Q: What surface does the binder cover on this target, a bacterial HD domain-containing protein?

A: A mostly helical patch with adjoining loops, where hydrophobic side chains lie among charged ones. Every structure and outcome discussed here is computed, and none is measured.

Q: The target sequence is: MNNNVETALELALKAHKGQVDKAGKTYIMHPIRVASKFKEDHLIVVALLHDVVEDTDIQLDQIESVFGKEISLAVDGLTRREGETYDEFIVRCSKNRLSRLVKMEDLKDNMDLTRLETICEKDLNRVEKYKKALDYLLSYK

The starting minibinder, 65 residues long, is: QKISKSEKERIEEIKEFIELVILLYKLAKKGGFSESFVKRIYELLKQYTDDEELKKYLEEVKEAL

Predicted complex (target, then binder):
């Protein structure tokens, strides 16, 4: 494991401490599960960091300072912007290789309803939205 | 005697903590972690729980990482 993966994991553990997902589970397990799908270190790093700008006080310039421009651009590609529709966001994810591949695994992890104690209509609607986004990303040329 | 609500919450916390450790182990298998990083991650993981028995378990896992 090179130093970038260790650094990313340490940063993500610190940044997401105390956060929970929709099932009330420790949030950090999600980025670790997504990262575990990859063998390439850049993809592992981006997966570990993919929500730190979105969900914590960490800024993109901090990511760039530590990990370089390629990683920071990929994390930026995974960070939804003000006024951006979900469909526009997915299209933007598709334009960066690291962002696209990480988002595909992110969507697969988020569609796993087996981690929920109860499944309601909102969960099914969310899964349908995610499936359409995943289909788009799989078809990207 | 039935398990109290507090005991059920503790059992779920233990399970979740063990799942986290297993996920870290799976990630580490892709190249292993450096000794200095293992020491730092051990300290961070101690902050994820107040349970003294889980902290003892974590010491055993540290050696496996």
């Amino acid at each position: 494991m090179n130093n970038n993966v260790e650094t990313a994991l340490e940063l993500a553990l610190k940044a997401h401490k105390g956060q929970v997902d929709k099932a009330g589970k420790t949030y950090i397990m999600h980025p670790i599960r997504v990262a575990s799908k990859f063998k390439e270190d850049h993809l592992i790093v981006v997966a570990l960091l993919h929500d730190v700008v979105e969900d914590t006080d960490i800024q993109l310039d901090q990511i760039e300072s530590v990990f370089g421009k390629e990683i920071s651009l990929a994390v930026d590609g995974l960070t939804r912007r003000e006024g951006e529709t979900y469909d526009e966001f997915i299209v933007r994810c598709s334009k960066n290789r690291l962002s696209r591949l990480v988002k595909m695994e992110d969507l697969k992890d988020n569609m796993d309803l087996t981690r929920l104690e109860t499944i309601c209509e909102k969960d099914l609607n969310r899964v349908e939205k995610y499936k359409k986004a995943l289909d788009y990303l799989l078809s990207y040329k | 005697q039935k398990i109290s609500k507090s005991e059920k919450e503790r059992i779920e916390e233990i399970k979740e903590f063990i799942e986290l450790v297993i996920l870290l182990y799976k990630l580490a298998k892709k190249g292993g972690f450096s000794e200095s990083f293992v020491k730092r991650i051990y300290e961070l993981l101690k902050q994820y729980t107040d349970d003294e028995e889980l902290k003892k378990y974590l010491e055993e896992v540290k050696e496996a990482l």

How do they meet?

A: The binder uses its first two helices and the loop between them. Helix 1 lies against target residues including T26, M29 and I32, while helix 2 covers the target's E6, E10 and L13. Each trial is compared with the template, meaning the best design so far.

Q: Trial 1 makes F37N and L44N in helix 2. What happens?

A: The predicted effect is strongly negative. Binder F37 rests on target E6, L9 and E10, and binder L44 on target E10, L13 and K14. With both asparagines, no reliable binding arrangement emerges. Small polar amides probably replace that hydrophobic cover poorly, though neither substitution is isolated.

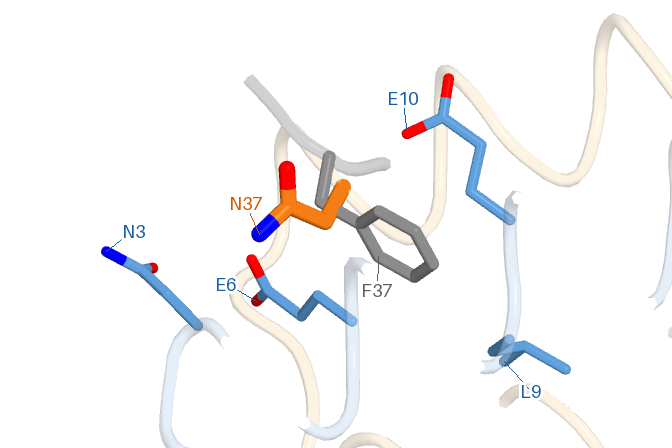
F37N overlaid on the earlier pose near target E6, L9 and E10, with the old side chain gray, the new one orange and target residues blue. Throughout, dashed lines are the polar contacts of just the one model drawn; some don't hold up in repeat predictions, and the text doesn't count them.

Q: What about trial 2, with L27F and G31V in helix 1 and I41H in helix 2?

A: It comes out about level in the prediction, so the template stays. Binder F27 reaches beyond leucine's partner, target L48, to V5, L9, I32, A35, S36 and I44. Binder V31 only grazes the target, and H41 trades target L13 for a hydrogen bond to E10. Binder S34 loses its hydrogen bonds to target E6, so gains and losses may cancel.

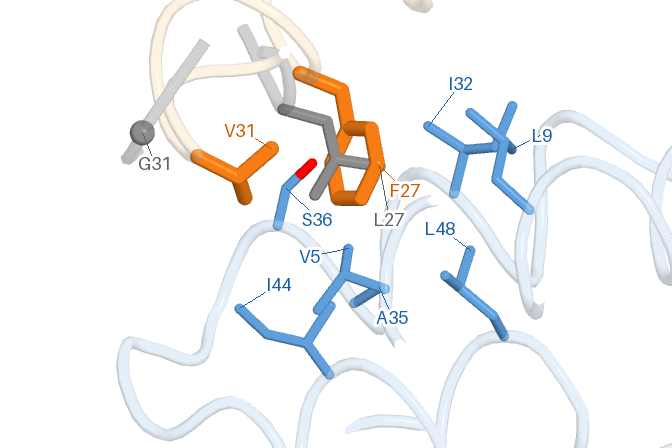
L27F and G31V with target V5, L9, I32, I44 and L48.

Q: How does trial 3, K30Y in helix 1, fare?

A: It underperforms badly in silico. Binder K30 hydrogen-bonds to the backbone of target S36 and F38, whereas the tyrosine variant cannot be placed with confidence. A flexible amine plausibly suits those backbone oxygens better than a rigid ring.

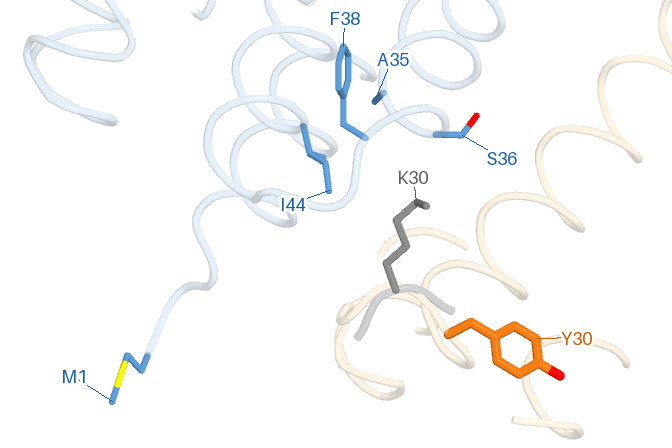
K30Y beside target A35, S36 and F38.

Q: Trial 4 combines E16D in helix 1, S34A in the loop and R40L in helix 2. The result?

A: It falls far behind in the prediction. In the template, binder E16 and S34 hydrogen-bond to target T26 and E6 respectively, and binder R40 forms a salt bridge with target E10. The variant's placement is uncertain. Losing polar partners may matter, but no single substitution can be blamed.

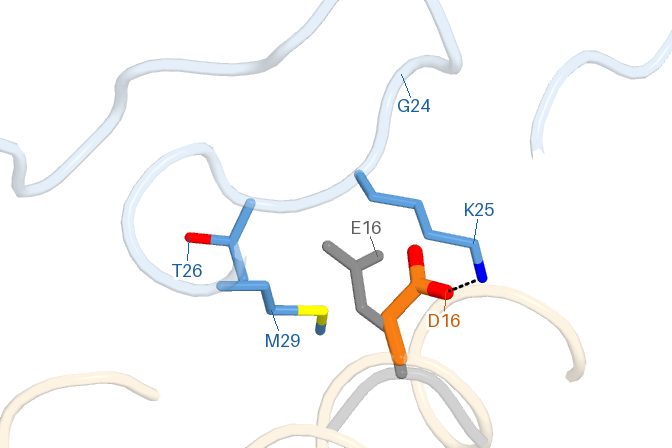
E16D near target K25, T26 and M29.

Q: And trial 5, with E19A in helix 1, F33P in the loop and R40Q in helix 2?

A: It is predicted to bind much more weakly, with no dependable pose. Binder E19 only brushes target M29, but binder F33 covers target M1, E6 and L9. Proline removes that ring and constrains the loop, while glutamine removes the charge facing target E10. Either could contribute.

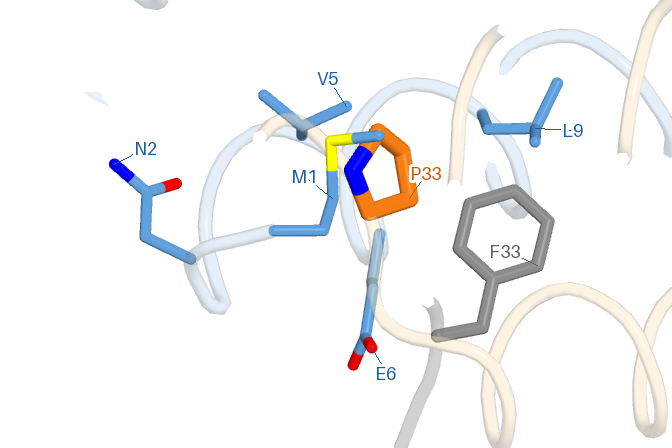
F33P overlaid on the earlier pose near target M1, E6 and L9.

Q: Trial 6 takes I41H alone. What does it do?

A: The modelled interface deteriorates sharply. Binder I41 leans on target L13, and the histidine variant finds no convincing fit. In this template, a polar ring seems a poor replacement for that hydrophobic contact.

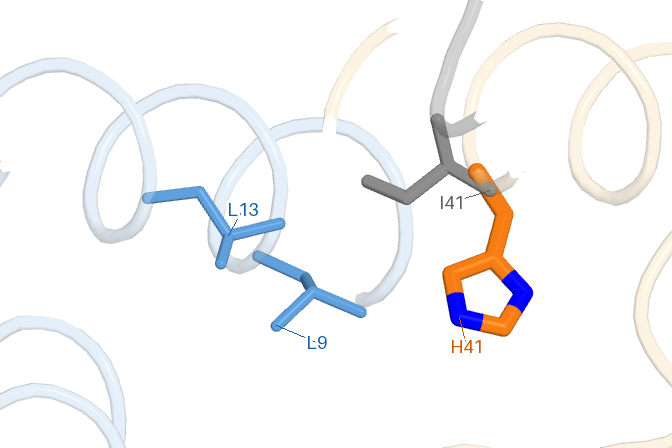
I41H next to target L9 and L13.

Q: Trial 7 pairs L27F with F37V. How does that compare?

A: It outperforms in silico and becomes the template. Binder F27 keeps target L48 and adds V5, L9, I32, A35 and I44, while binder V37 retains only target E6. Filling a hydrophobic pocket with the larger ring probably outweighs the reduced packing and the hydrogen bonds lost elsewhere, though the substitutions are not separated.

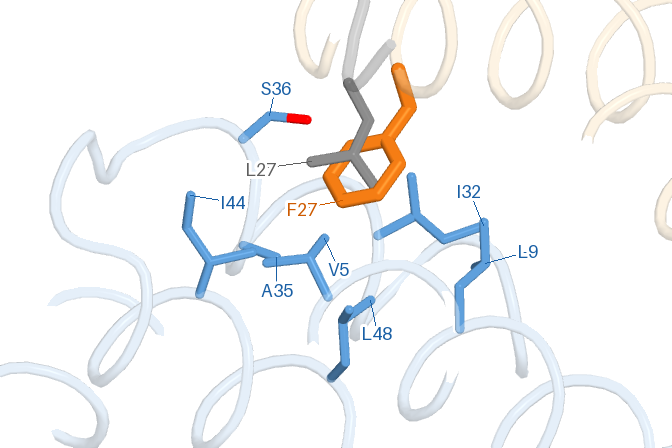
L27F among target V5, L9, I32, A35, I44 and L48.

Q: What follows from E43R, in helix 2, in trial 8?

A: A large negative predicted effect. Binder E43 has no persistent target partner, and the arginine variant has no trustworthy pose. The contacts do not explain why this charge reversal costs so much.

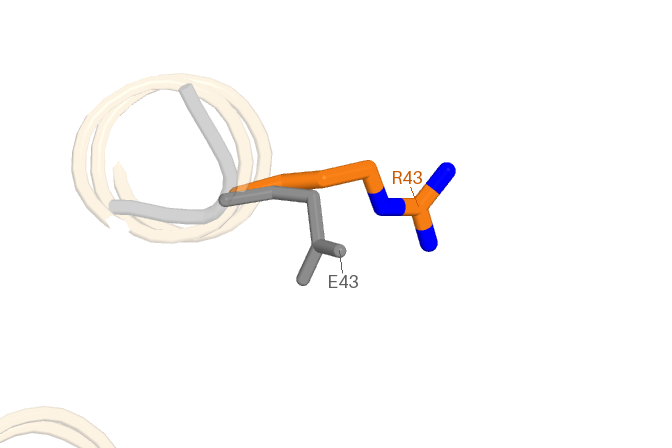
E43R on the binder, with no target residue near enough to draw.

Q: Trial 9 makes E16D by itself. Where does it land?

A: It is predicted to bind more tightly and is carried forward. Binder D16 keeps glutamate's contacts with target K25 and T26, including the backbone hydrogen bond, and restores a bond to the T26 side chain lost in trial 7. The shorter acid apparently positions its carboxylate better here.

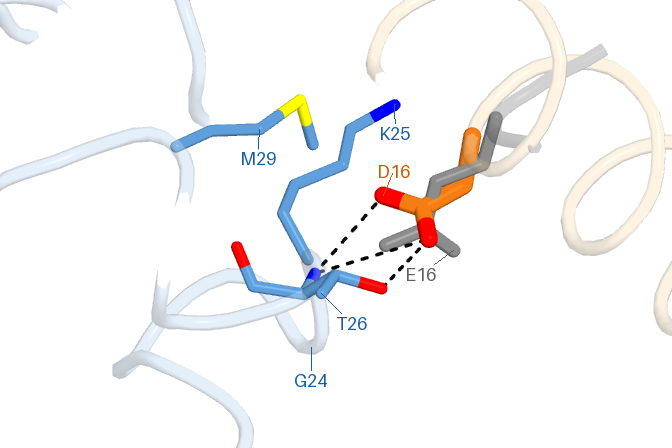
E16D facing target G24, K25 and T26.

Q: Trial 10 puts I41H into this template. What is the outcome?

A: It comes out far behind in the prediction. Binder I41 now touches both L9 and L13 of the target, and histidine leaves the docking unresolved. These leucines seem to prefer an aliphatic neighbour in this setting.

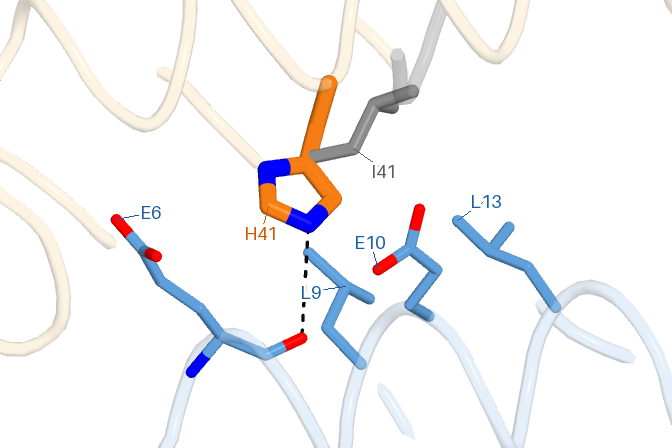
I41H with target E6, L9, E10 and L13.

Q: How about L45F, in helix 2, in trial 11?

A: The modelled interface deteriorates greatly. Binder L45 skims target L13, while phenylalanine makes no lasting contact. Binder I41 and L44 also lose target L13, and binder L24 loses target I32, suggesting that the extra bulk disturbs how the helices sit.

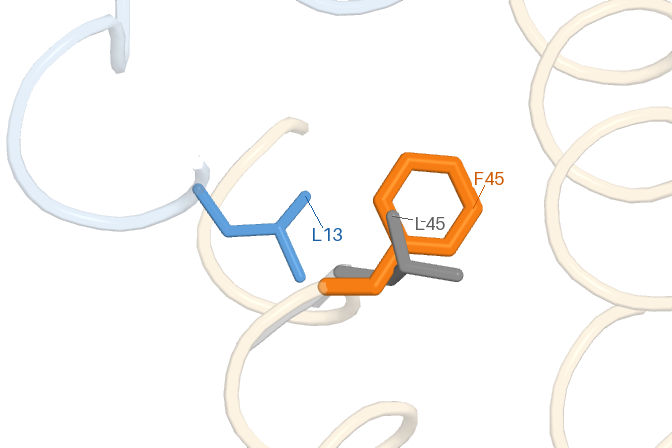
L45F near target L13.

Q: Trial 12 introduces L20R in helix 1. What is predicted?

A: Much weaker predicted binding. Binder L20 nestles against target I28 and M29, and no credible arrangement appears with arginine. Pressing a charge against those hydrophobic side chains is probably costly.

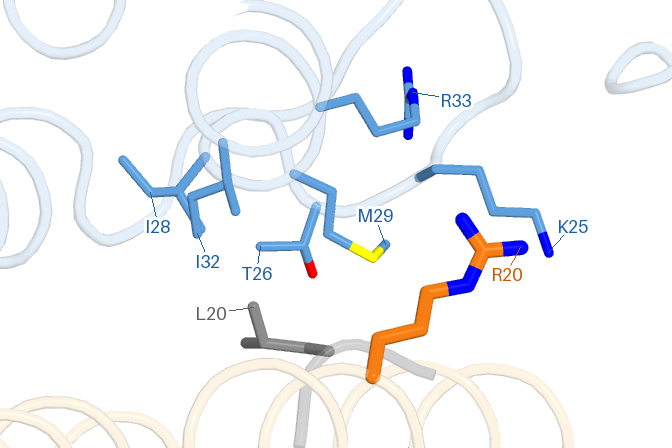
L20R overlaid on the earlier pose near target I28, M29 and R33.

Q: And L24V, on the same helix, in trial 13?

A: It comes out ahead in the prediction and joins the template. Binder L24 contacts target L9, L13 and I32, whereas valine only just reaches L9 and I32. The contacts alone do not explain the gain, though a smaller residue might ease crowding near binder F27.

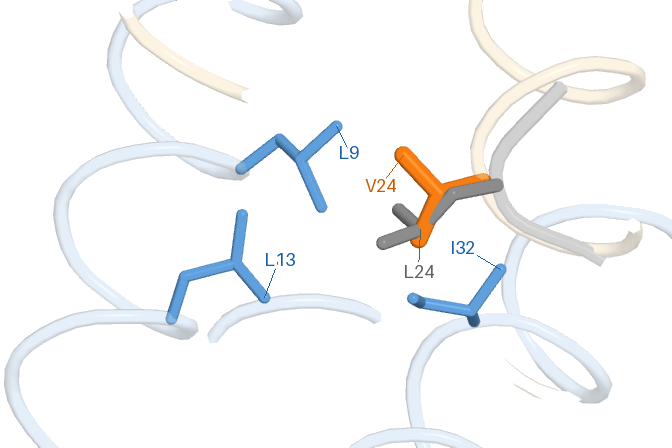
L24V opposite target L9, L13 and I32.

Q: Trial 14 makes Q47F in helix 2. What changes?

A: The predicted effect is neutral, and the template stays. Phenylalanine lies against target K17, which glutamine hardly reaches, but this added contact seems to count for little.

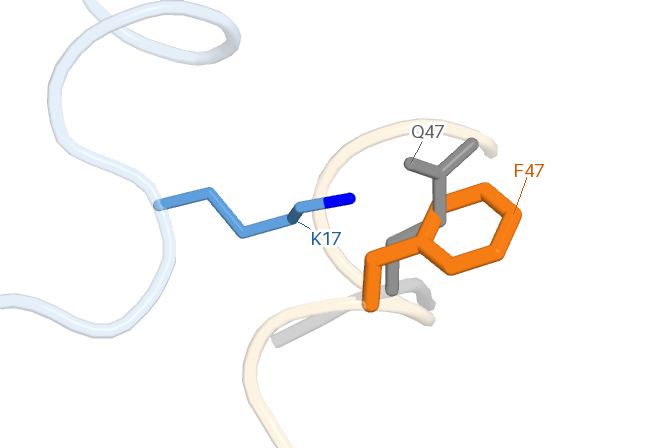
Q47F beside target K17.

Q: What does L45I do in trial 15?

A: It roughly ties in silico and is not kept. Either side chain makes only glancing contact with target L13, and similar size may explain the tolerance. Binder S34 loses its backbone hydrogen bond to target E6 without evident cost.

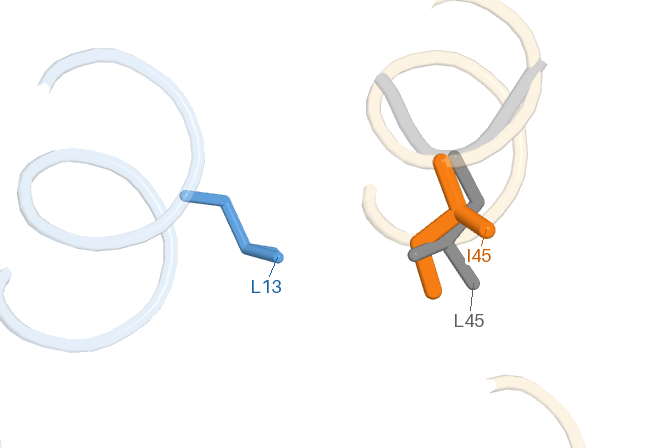
L45I alongside target L13.

Q: Trial 16 joins E9R and F17L, in helix 1, with I41H. How does it do?

A: It underperforms by a wide margin in silico. Binder positions 9 and 17 make no sustained target contact before or after. Binder H41 keeps target L9 and L13 and hydrogen-bonds to the backbone of E6 and E10, but binder Y48 loses target I28. Changes within the binder might contribute, though the cause is not isolated.

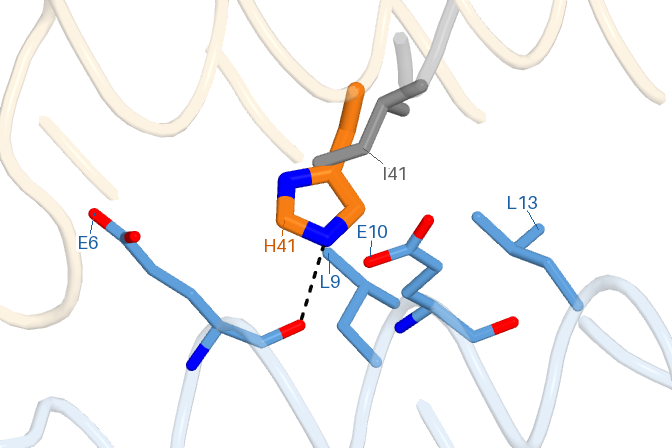
I41H against target E6, L9, E10 and L13.

Q: Trial 17 combines G31V, I41H and Q47G. What comes of it?

A: The modelled interface improves, and all three enter the template. Binder V31 gains a backbone hydrogen bond to target N2. Binder H41 keeps target L9 and L13, adds E6 and E10, and hydrogen-bonds to the E6 backbone. Binder G47, like glutamine, scarcely meets target K17. Binder R40 also gains a salt bridge to target E6. Both trials that tolerate histidine include G31V, hinting at cooperation without proving it.

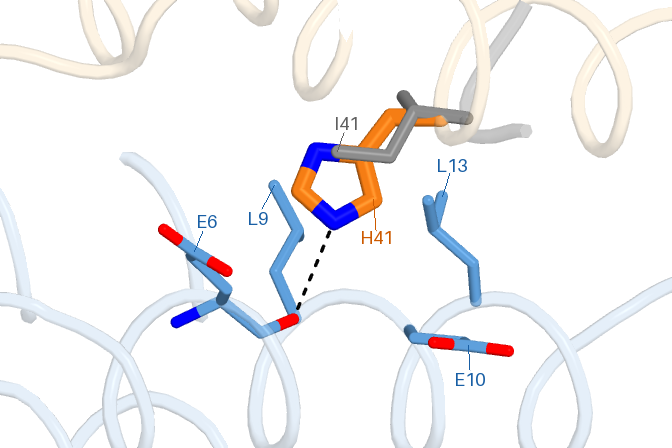
I41H amid target E6, L9, E10 and L13.

Q: What is the effect of L20A in trial 18?

A: The predicted effect is negative, so leucine stays. Alanine keeps target M29 but loses I28, and binder E19 loses its contact with target M29. A methyl group is probably too short to cover this patch.

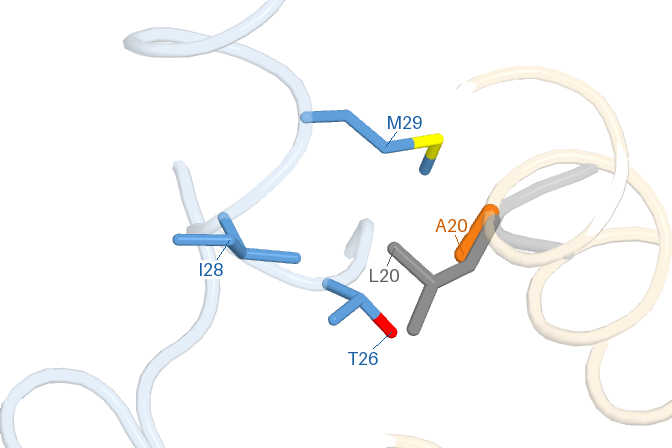
L20A near target T26, I28 and M29.

Q: Which design is best overall?

A: The one from trial 17, which comes out far ahead of the start in the prediction and has a confidently modelled interface. It carries E16D, L24V, L27F, G31V, F37V, I41H and Q47G.

Its sequence is: QKISKSEKERIEEIKDFIELVILVYKFAKKVGFSESVVKRHYELLKGYTDDEELKKYLEEVKEAL

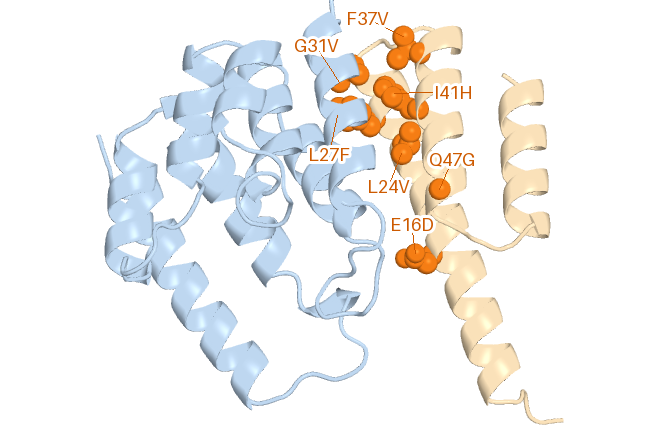
The whole final complex, with the target pale blue, the binder pale orange and side chains that differ from the start as orange spheres.

Q: So what does this target want from a binder?

A: The predictions favor a hydrophobic centre with well-matched sizes. On the binder, that means phenylalanine at 27 for the pocket around target I32 and L48, leucine at 20 against target I28 and M29, and the smaller valine at 24. Binder L23, F33, L44 and Y48 extend the packing. Around it, they favor a short acid at binder 16 for target T26 and lysine at binder 30 for the target backbone, with binder R40 pairing with target E6.

They disfavor arginine or alanine at binder 20, tyrosine at 30, arginine at 43, phenylalanine at 45, and asparagines together at 37 and 44. At binder 41, they favor isoleucine over histidine as a lone change, and histidine comes out ahead only alongside G31V and Q47G.